# Changing a minibinder against a mycobacterial TetR regulator

The target is a TetR family transcriptional regulator from Mycobacterium.

Target sequence: MSNVLDAISTEHRPVIEQELENRNPALFDELRRTEKPTNEQSDAVIDLLSDALMKTFGPDWVPNDYGLKIERAIDAYLETWPIYR

Starting binder: SNAARLQHVKVVLEPNPSGPGGYVLPFVATTEKGIEYGMVEADSVEEAKRKVAERFPDVAEAVAEKLDQ

Co-folded model of the target and the binder:
Amino acid sequence: MSNVLDAISTEHRPVIEQELENRNPALFDELRRTEKPTNEQSDAVIDLLSDALMKTFGPDWVPNDYGLKIERAIDAYLETWPIYR
Amino acid sequence: SNAARLQHVKVVLEPNPSGPGGYVLPFVATTEKGIEYGMVEADSVEEAKRKVAERFPDVAEAVAEKLDQ
């Protein structure tokens, strides 16, 4: 079975996995056992990535290099798993 | 064409650690146009809403709704 994270571009997957392991390892375990995320799971992923991105803002209102990786990872997640409401 | 709408908004109102006082408002919003993010400085929630509306009009309503929660 291909899980939620396997469908995400290999280029952007490591940042997502790293933040999941650091901030919400239980969600990480859920996504590894899930073929398609629910809106609630996707909301939780985007929320934790957004928190991580905001932590990288400098006084010039620009993310640092890691923050740019997170921003691209958010885009990659939503391209793979759009949230429809 | 797809009429689906992507919507996720995260905002924080934090004390300004290095400013003259007041708060900072980092936010991240996902919209049908993509990810929008920014930071504004304000002395109040109402000033923060006003500044977001001026600088980031496309996400202003969504950010304001989150601040009221």
């Amino acid at each position: 079975m291909s899980n939620v994270l396997d469908a995400i571009s290999t280029e952007h997957r490591p940042v997502i996995e790293q933040e999941l392991e650091n901030r919400n390892p239980a969600l990480f375990d859920e996504l590894r056992r899930t073929e398609k995320p629910t809106n609630e799971q996707s909301d939780a992923v985007i929320d934790l990535l957004s928190d991580a991105l905001m932590k990288t803002f400098g006084p010039d209102w620009v993310p640092n290099d890691y923050g740019l990786k997170i921003e691209r990872a958010i885009d990659a997640y939503l391209e793979t798993w759009p949230i429809y409401r | 064409s797809n009429a689906a709408r992507l919507q996720h908004v995260k905002v924080v109102l934090e004390p300004n650690p290095s400013g003259p006082g007041g708060y900072v408002l980092p936010f991240v919003a996902t919209t049908e146009k993509g990810i929008e993010y920014g930071m504004v400085e304000a002395d109040s929630v109402e000033e923060a809403k006003r500044k977001v509306a001026e600088r980031f009009p496309d996400v202003a309503e969504a950010v304001a709704e989150k601040l009221d929660q």

Nothing here comes from measurement: every structure and every effect on binding is a prediction.

## Histidine 8 to arginine, lysine 10 to arginine, isoleucine 35 to threonine, methionine 39 to glutamate

On the binder's first strand, His8 and Lys10 meet an acidic patch around target Asp47. On its third, Ile35 touches target Glu71, Ile74 and Asp75, and Met39 touches Trp61. What is the net effect of these changes on the incumbent, the best design so far?

A large loss in predicted binding, so the starting design stays. No reliable complex emerges, and no single change can be blamed.

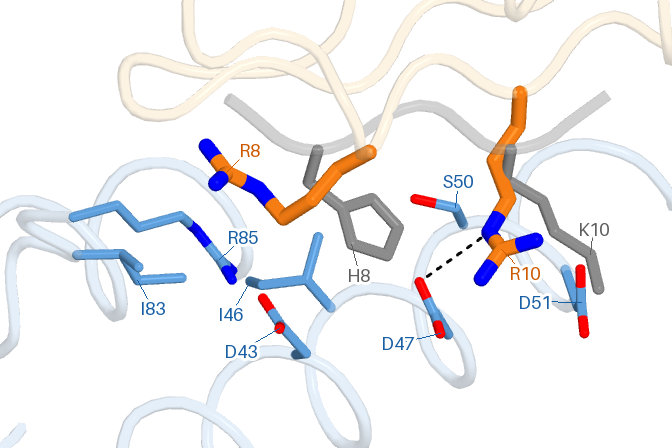
Lysine 10 and histidine 8 to arginine near target Asp43, Asp47 and Asp51, with old side chains gray, new ones orange and target residues blue. Dashes in these pictures mark polar contacts in a single prediction; the text follows the consensus of the predictions, so the two can differ.

## Lysine 10 to alanine, valine 28 to phenylalanine, isoleucine 35 to threonine, valine 40 to arginine

The binder's Val28, on the second strand, rests against target Ser50, Leu53 and Met54. Lys10 and Ile35 meet target helices, while Val40 has no lasting contact. How does binding shift, if at all?

It is predicted to shift far downward. The binder finds no convincing placement; crowding by phenylalanine is one possible cause among several.

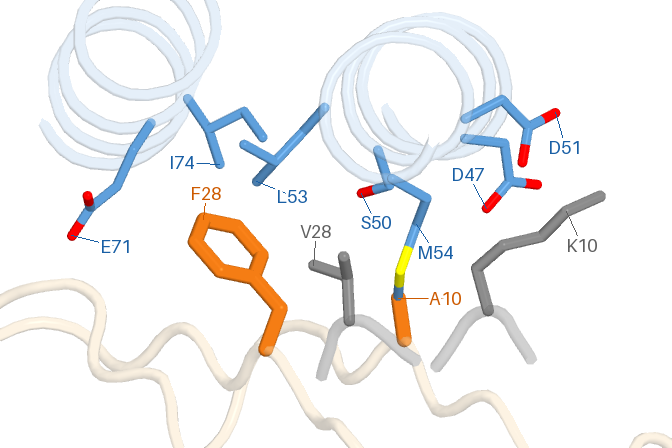
Valine 28 to phenylalanine and lysine 10 to alanine near target Asp47, Leu53 and Met54.

## Proline 26 to valine, tyrosine 37 to phenylalanine

Second-strand Pro26 touches target Met54 and Phe57, and third-strand Tyr37 touches target Phe57, Pro63 and Glu71. Do these changes make the binder stick better?

No, predicted binding stays roughly where it was, and neither is kept. Val26 adds target Trp61 while Phe37 loses Glu71, perhaps an even trade.

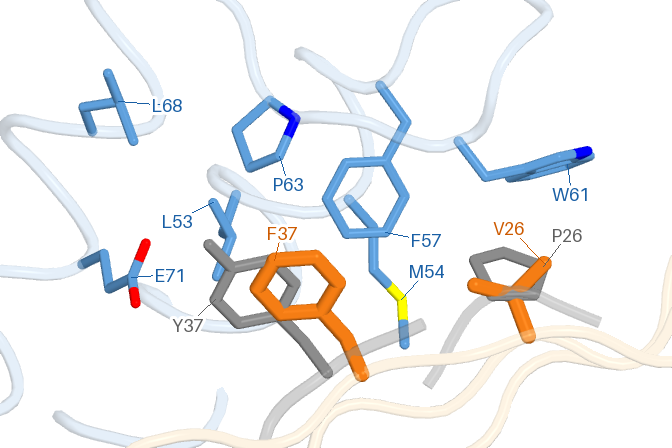
Tyrosine 37 to phenylalanine and proline 26 to valine near target Phe57, Trp61 and Pro63.

## Histidine 8 to isoleucine, arginine 55 to phenylalanine

The binder's His8 touches target Asp43, Ile46 and Asp47, hydrogen-bonding to the Asp47 backbone. Arg55, in the binder's first helix, has no steady partner. What is the effect?

Negative, by prediction, so both changes are dropped. Ile8 loses target Asp47, and Phe55 gains nothing. A purely nonpolar side chain may suit this acidic patch less well.

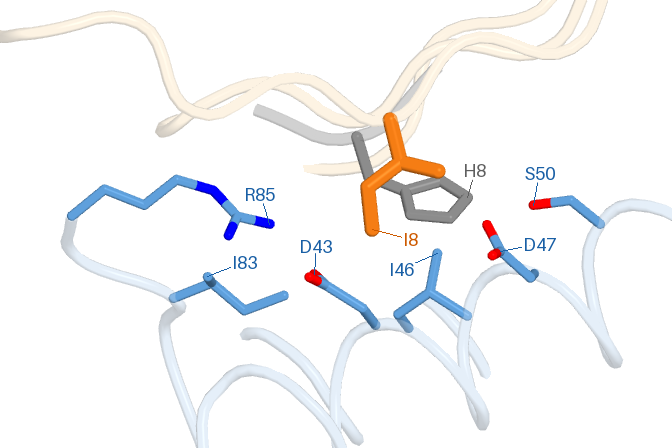
Histidine 8 to isoleucine near target Asp43, Ile46 and Asp47.

## Phenylalanine 27 to tyrosine, glutamate 41 to proline

Second-strand Phe27 only grazes target Met54 and Phe57, and third-strand Glu41 makes no regular contact. Does this variant retain, exceed or fall short of the incumbent's binding?

It roughly retains it in the model, and the incumbent stays. Neither new residue gains a contact, probably because both lie outside the main interface.

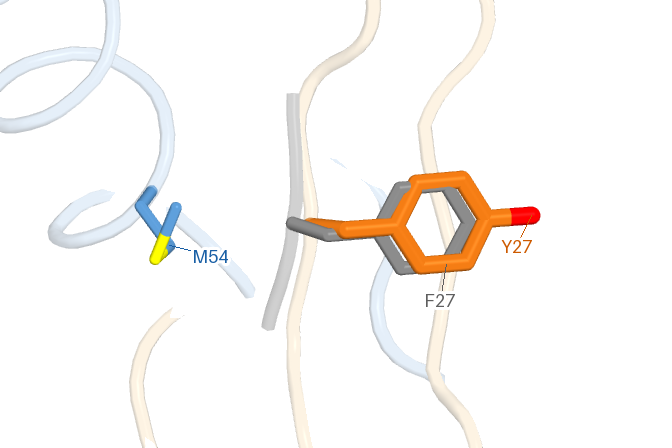
Phenylalanine 27 to tyrosine near target Met54.

## Histidine 8 to tryptophan, tyrosine 37 to arginine

The binder's His8 sits by target Asp43, Ile46 and Asp47, and its Tyr37 by Phe57, Pro63 and Glu71. Would replacing both be a step backward?

Yes, predicted binding worsens greatly, with no dependable arrangement. Tryptophan may be too bulky, or arginine a poor substitute for an aromatic ring.

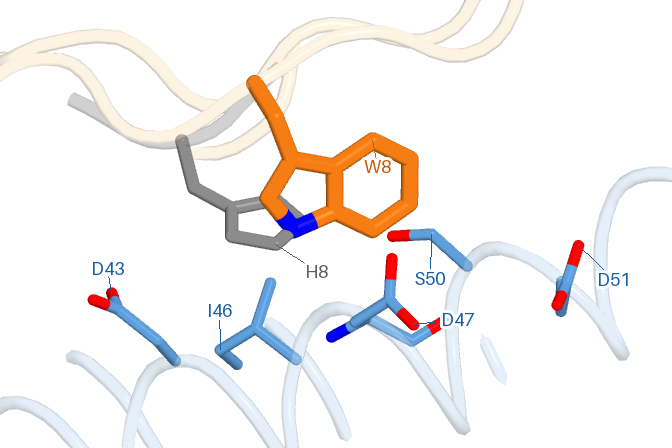
Histidine 8 to tryptophan near target Asp43, Ile46 and Asp47.

## Leucine 6 to arginine, lysine 10 to alanine, tyrosine 37 to glutamine, arginine 55 to tyrosine

In the binder, loop residue Leu6 touches target Ile83, Lys10 forms a salt bridge with Asp47, Tyr37 covers Phe57 and Pro63, and Arg55 is unengaged. What is the net effect?

A net loss in predicted binding. The placement is uncertain, though shortening the side chains at 10 and 37 plausibly removes useful packing.

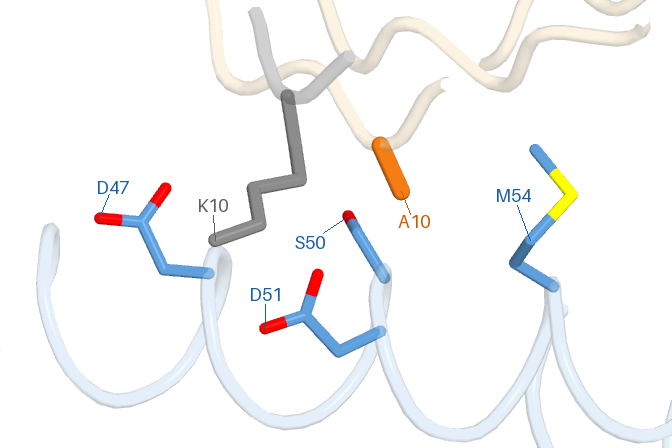
Lysine 10 to alanine near target Asp47, Ser50, Asp51 and Met54.

## Valine 28 to isoleucine, threonine 30 to lysine

On the binder's second strand, Val28 meets target Ser50, Leu53 and Met54, and Thr30 meets Leu78. Which way, if any, does binding shift?

Downward, the model predicts. Ile28 adds target Phe57 and Lys30 forms a salt bridge with Asp75, but binder Lys10 and Pro26 both lose target Met54. The larger side chains may disturb their neighbors' fit.

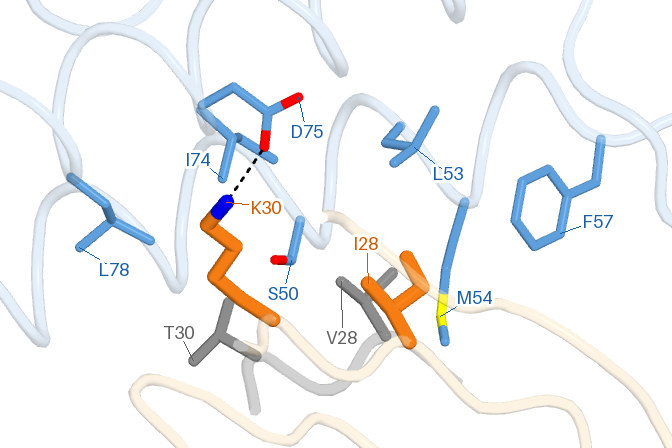
Valine 28 to isoleucine and threonine 30 to lysine near target Met54, Asp75 and Leu78.

## Phenylalanine 27 to valine, valine 28 to lysine

The binder's Phe27 skims the target, whereas Val28 nestles against target Ser50, Leu53 and Met54. Does this pair of changes improve the grip?

No, it makes predicted binding much worse. No trustworthy complex results, possibly because burying a charge against leucine and methionine is costly.

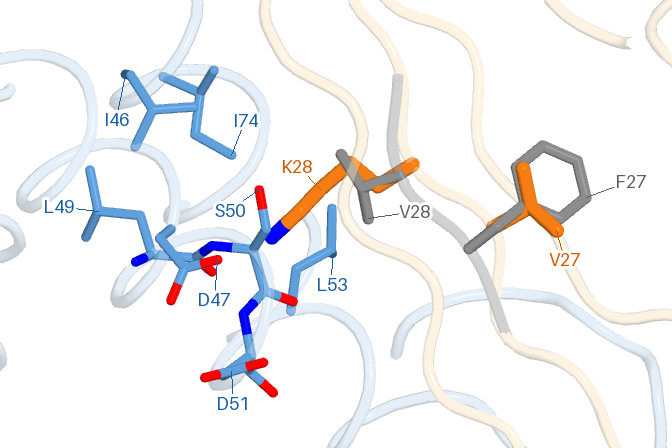
Valine 28 to lysine and phenylalanine 27 to valine, with target Ser50, Leu53 and Ile74.

## Glutamine 7 to phenylalanine, proline 26 to leucine

First-strand Gln7 makes a backbone hydrogen bond to target Arg85, and binder Pro26 touches target Met54 and Phe57. What is the effect?

Positive, by prediction, and this variant becomes the incumbent. Phe7 keeps the backbone bond and lies against target Leu78, Pro82 and Ile83, while Leu26 trades its contacts for Trp61. Covering nonpolar surface probably helps, though the credit cannot be divided.

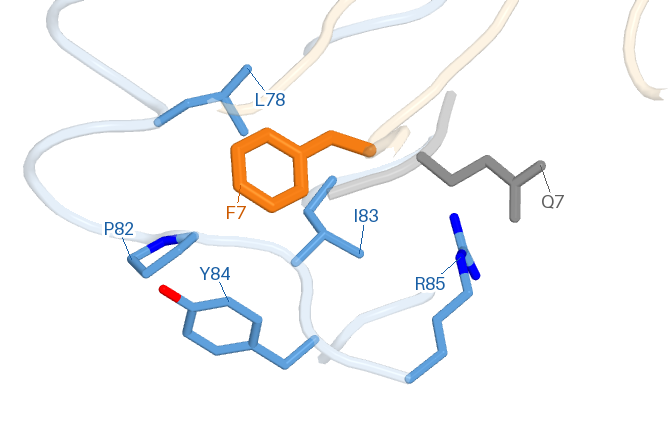
Glutamine 7 to phenylalanine near target Leu78, Pro82 and Ile83.

## Phenylalanine 27 to methionine, tyrosine 37 to phenylalanine

In the new incumbent, Phe27 brushes target Met54, and Tyr37 touches target Phe57 and Pro63 while hydrogen-bonding to Glu71. Does the variant match, exceed or fall short of it?

It falls short in predicted binding. Met27 still brushes the target, and Phe37 keeps the packing without the bond. That bond may matter here: the starting design lacks it and tolerates Phe37, albeit with a different companion change.

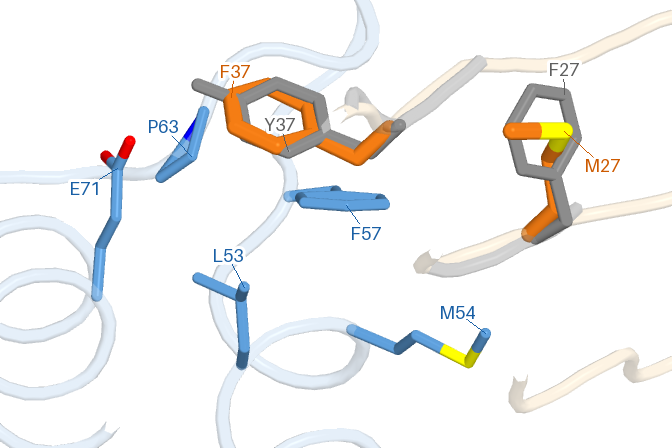
Tyrosine 37 to phenylalanine and phenylalanine 27 to methionine near target Met54, Phe57 and Glu71.

## Lysine 10 to isoleucine, threonine 30 to tryptophan

The binder's Lys10 runs along target Asp47, Ser50, Asp51 and Met54, and its Thr30 touches Leu78. Would these changes set the binder back?

Yes, modelled binding worsens sharply, leaving no clear placement. Lost polarity at 10 or excess bulk at 30 could be responsible.

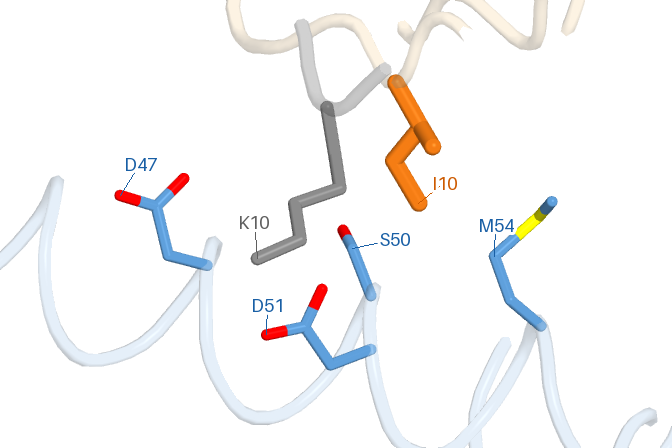
Lysine 10 to isoleucine near target Asp47, Ser50 and Asp51.

## Phenylalanine 7 to leucine, histidine 8 to valine, lysine 10 to tryptophan, isoleucine 35 to phenylalanine

The binder's Phe7 covers target Leu78, Pro82 and Ile83, His8 and Lys10 share target Asp47, and Ile35 meets Glu71 and Ile74. What is the net effect?

A large predicted loss. There is no credible complex to inspect, but two hydrophobic replacements facing the acidic patch seem unfavorable.

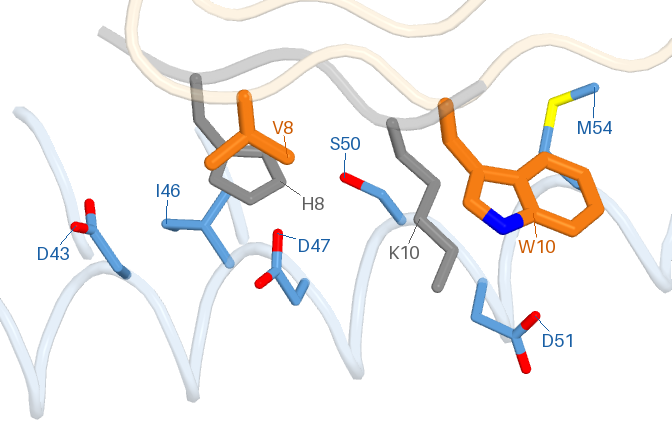
Lysine 10 to tryptophan and histidine 8 to valine near target Asp43, Asp47 and Asp51.

## Phenylalanine 7 to tryptophan, valine 24 to isoleucine, phenylalanine 27 to tyrosine, tyrosine 37 to histidine

The binder's Phe7 lies on target Leu78, Pro82 and Ile83. Its second-strand Val24 touches Trp61, Phe27 grazes Met54, and Tyr37 meets Phe57, Pro63 and Glu71. How does binding shift, if at all?

It is expected to shift downward. Trp7 loses target Pro82 and Ile83, and His37 keeps only Phe57. Contacts at 24 and 27 persist, suggesting that the rings at 7 and 37 fit less well.

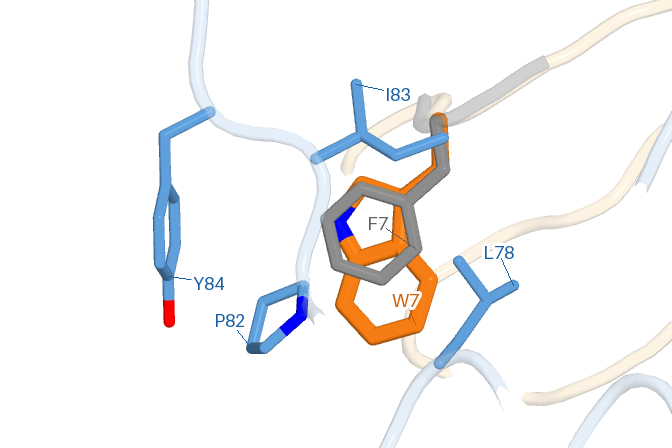
Phenylalanine 7 to tryptophan near target Leu78, Pro82 and Ile83.

## Phenylalanine 7 to valine, lysine 10 to asparagine, valine 12 to methionine, isoleucine 35 to threonine

Along the binder's first strand, Phe7 covers the patch around target Ile83, Lys10 pairs with Asp47, and Val12 touches Met54. Ile35 meets target Glu71 and Ile74. Does this variant stick better?

Yes, predicted binding improves, and it becomes the incumbent. Val7 keeps target Leu78 and Ile83, Asn10 hydrogen-bonds to Asp47 and Ser50, Met12 adds Lys55, and Thr35 hydrogen-bonds to Asp75. Elsewhere, binder Pro17 reaches target Trp61, and binder Lys66 takes over the Asp47 salt bridge. The richer polar network may explain the gain, but no change is isolated.

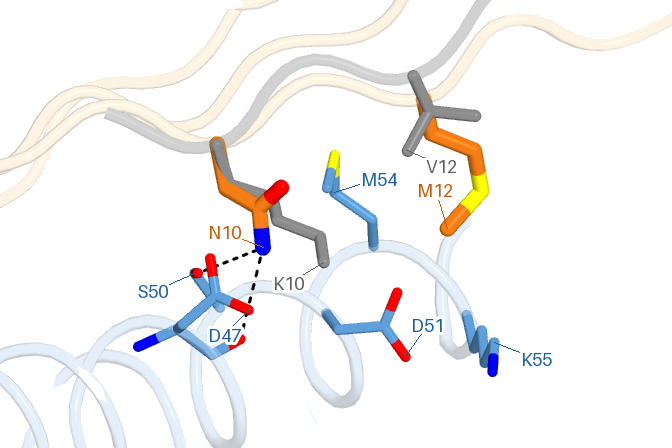
Lysine 10 to asparagine and valine 12 to methionine near target Asp47, Ser50, Met54 and Lys55.

## Histidine 8 to tryptophan, methionine 12 to asparagine

The binder's His8 touches target Asp43, Ile46 and Asp47, and its Met12 lies along Met54 and Lys55. What is the effect?

Negative, and heavily so in the prediction. As in the earlier step with Trp8, no reliable complex appears, which suggests crowding, although lost packing at 12 may contribute.

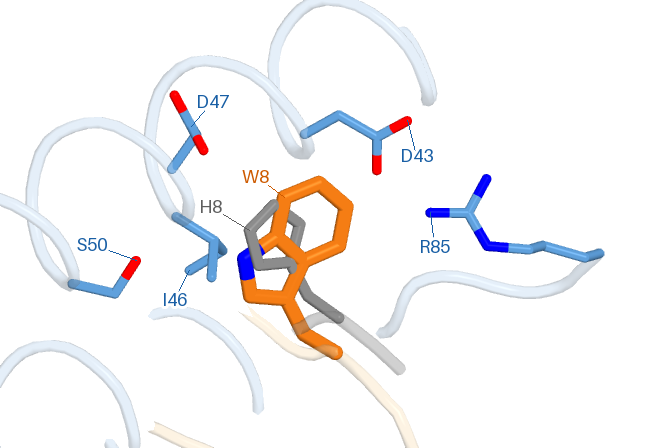
Histidine 8 to tryptophan near target Asp43, Ile46 and Asp47.

## Valine 24 to methionine, tyrosine 37 to lysine

The binder's Val24 touches target Trp61, and its Tyr37 rests on Phe57 and Pro63. Does the variant retain, exceed or fall short of the incumbent's binding?

It is predicted to fall far short. Met24 loses target Trp61, while Lys37 keeps both partners and adds a salt bridge to Glu71. That charge pair apparently cannot offset losing the ring and the Trp61 contact.

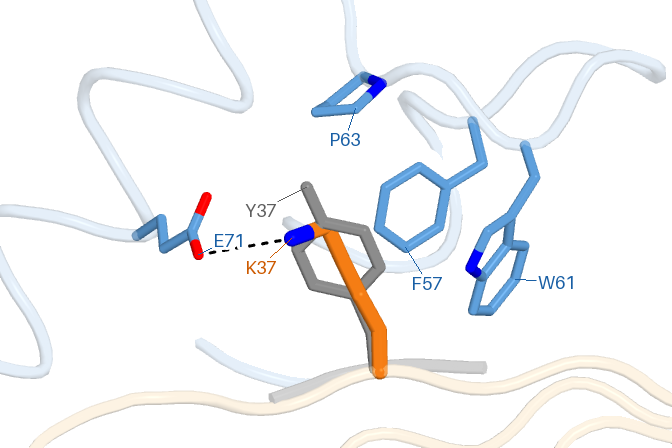
Tyrosine 37 to lysine near target Phe57, Pro63 and Glu71.

## Leucine 26 to tyrosine, phenylalanine 27 to histidine

The binder's Leu26 now spans target Met54, Phe57 and Trp61, while its Phe27 hardly reaches Met54. Would this be a step backward?

Yes, computed binding worsens greatly. Binder Tyr26 and Pro17 both lose target Trp61, and Asn10 loses a bond to Asp47. New hydrogen bonds to target Asp43, Asp51 and Glu71 seem not to compensate.

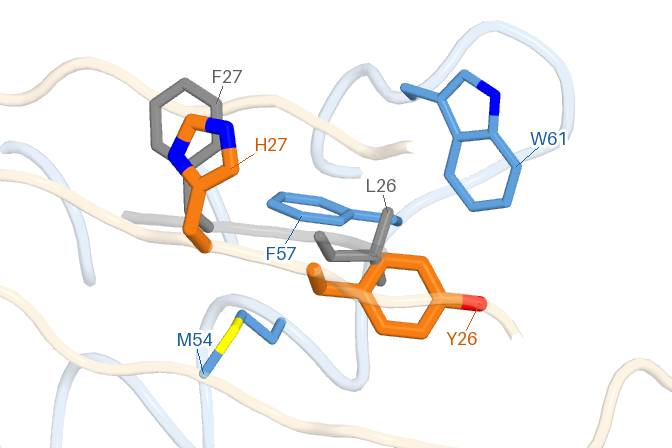
Leucine 26 to tyrosine and phenylalanine 27 to histidine near target Met54, Phe57 and Trp61.

## What this target wants from a binder

The best design, predicted to bind far better than the start, carries Val7, Asn10, Met12, Leu26 and Thr35: SNAARLVHVNVMLEPNPSGPGGYVLLFVATTEKGTEYGMVEADSVEEAKRKVAERFPDVAEAVAEKLDQ

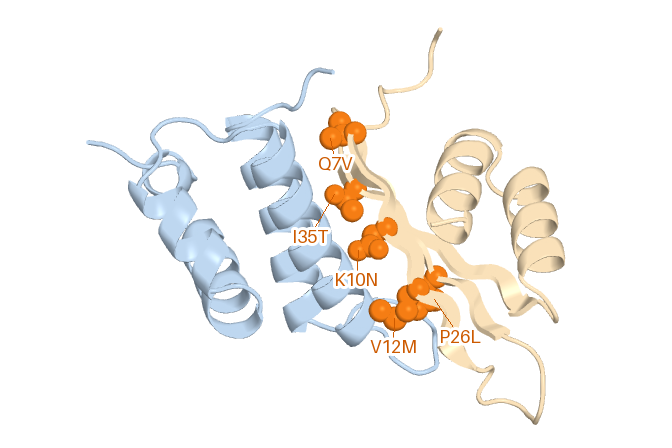
The final complex, with the target pale blue, the binder pale orange and side chains that differ from the start as orange spheres.

The predictions favor nonpolar binder side chains over the target's Leu53, Met54, Phe57, Trp61 and Pro63: methionine at 12 and 39, valine at 24 and 28, leucine at 26 and a tyrosine ring at 37. At 7, valine or phenylalanine covers target Leu78 and Ile83 while the backbone bonds to Arg85.

Facing the target's aspartates, they favor polar partners: histidine at 8, asparagine at 10, threonine at 35 and lysine at 66. Context matters, since Thr35 also appears in two much poorer variants and every change is made alongside others.

The predictions argue against hydrophobic replacements at 8 and 10, extra bulk or charge at 28 and 30, and giving up the ring at 37 or the packing on target Trp61, even in exchange for a new salt bridge.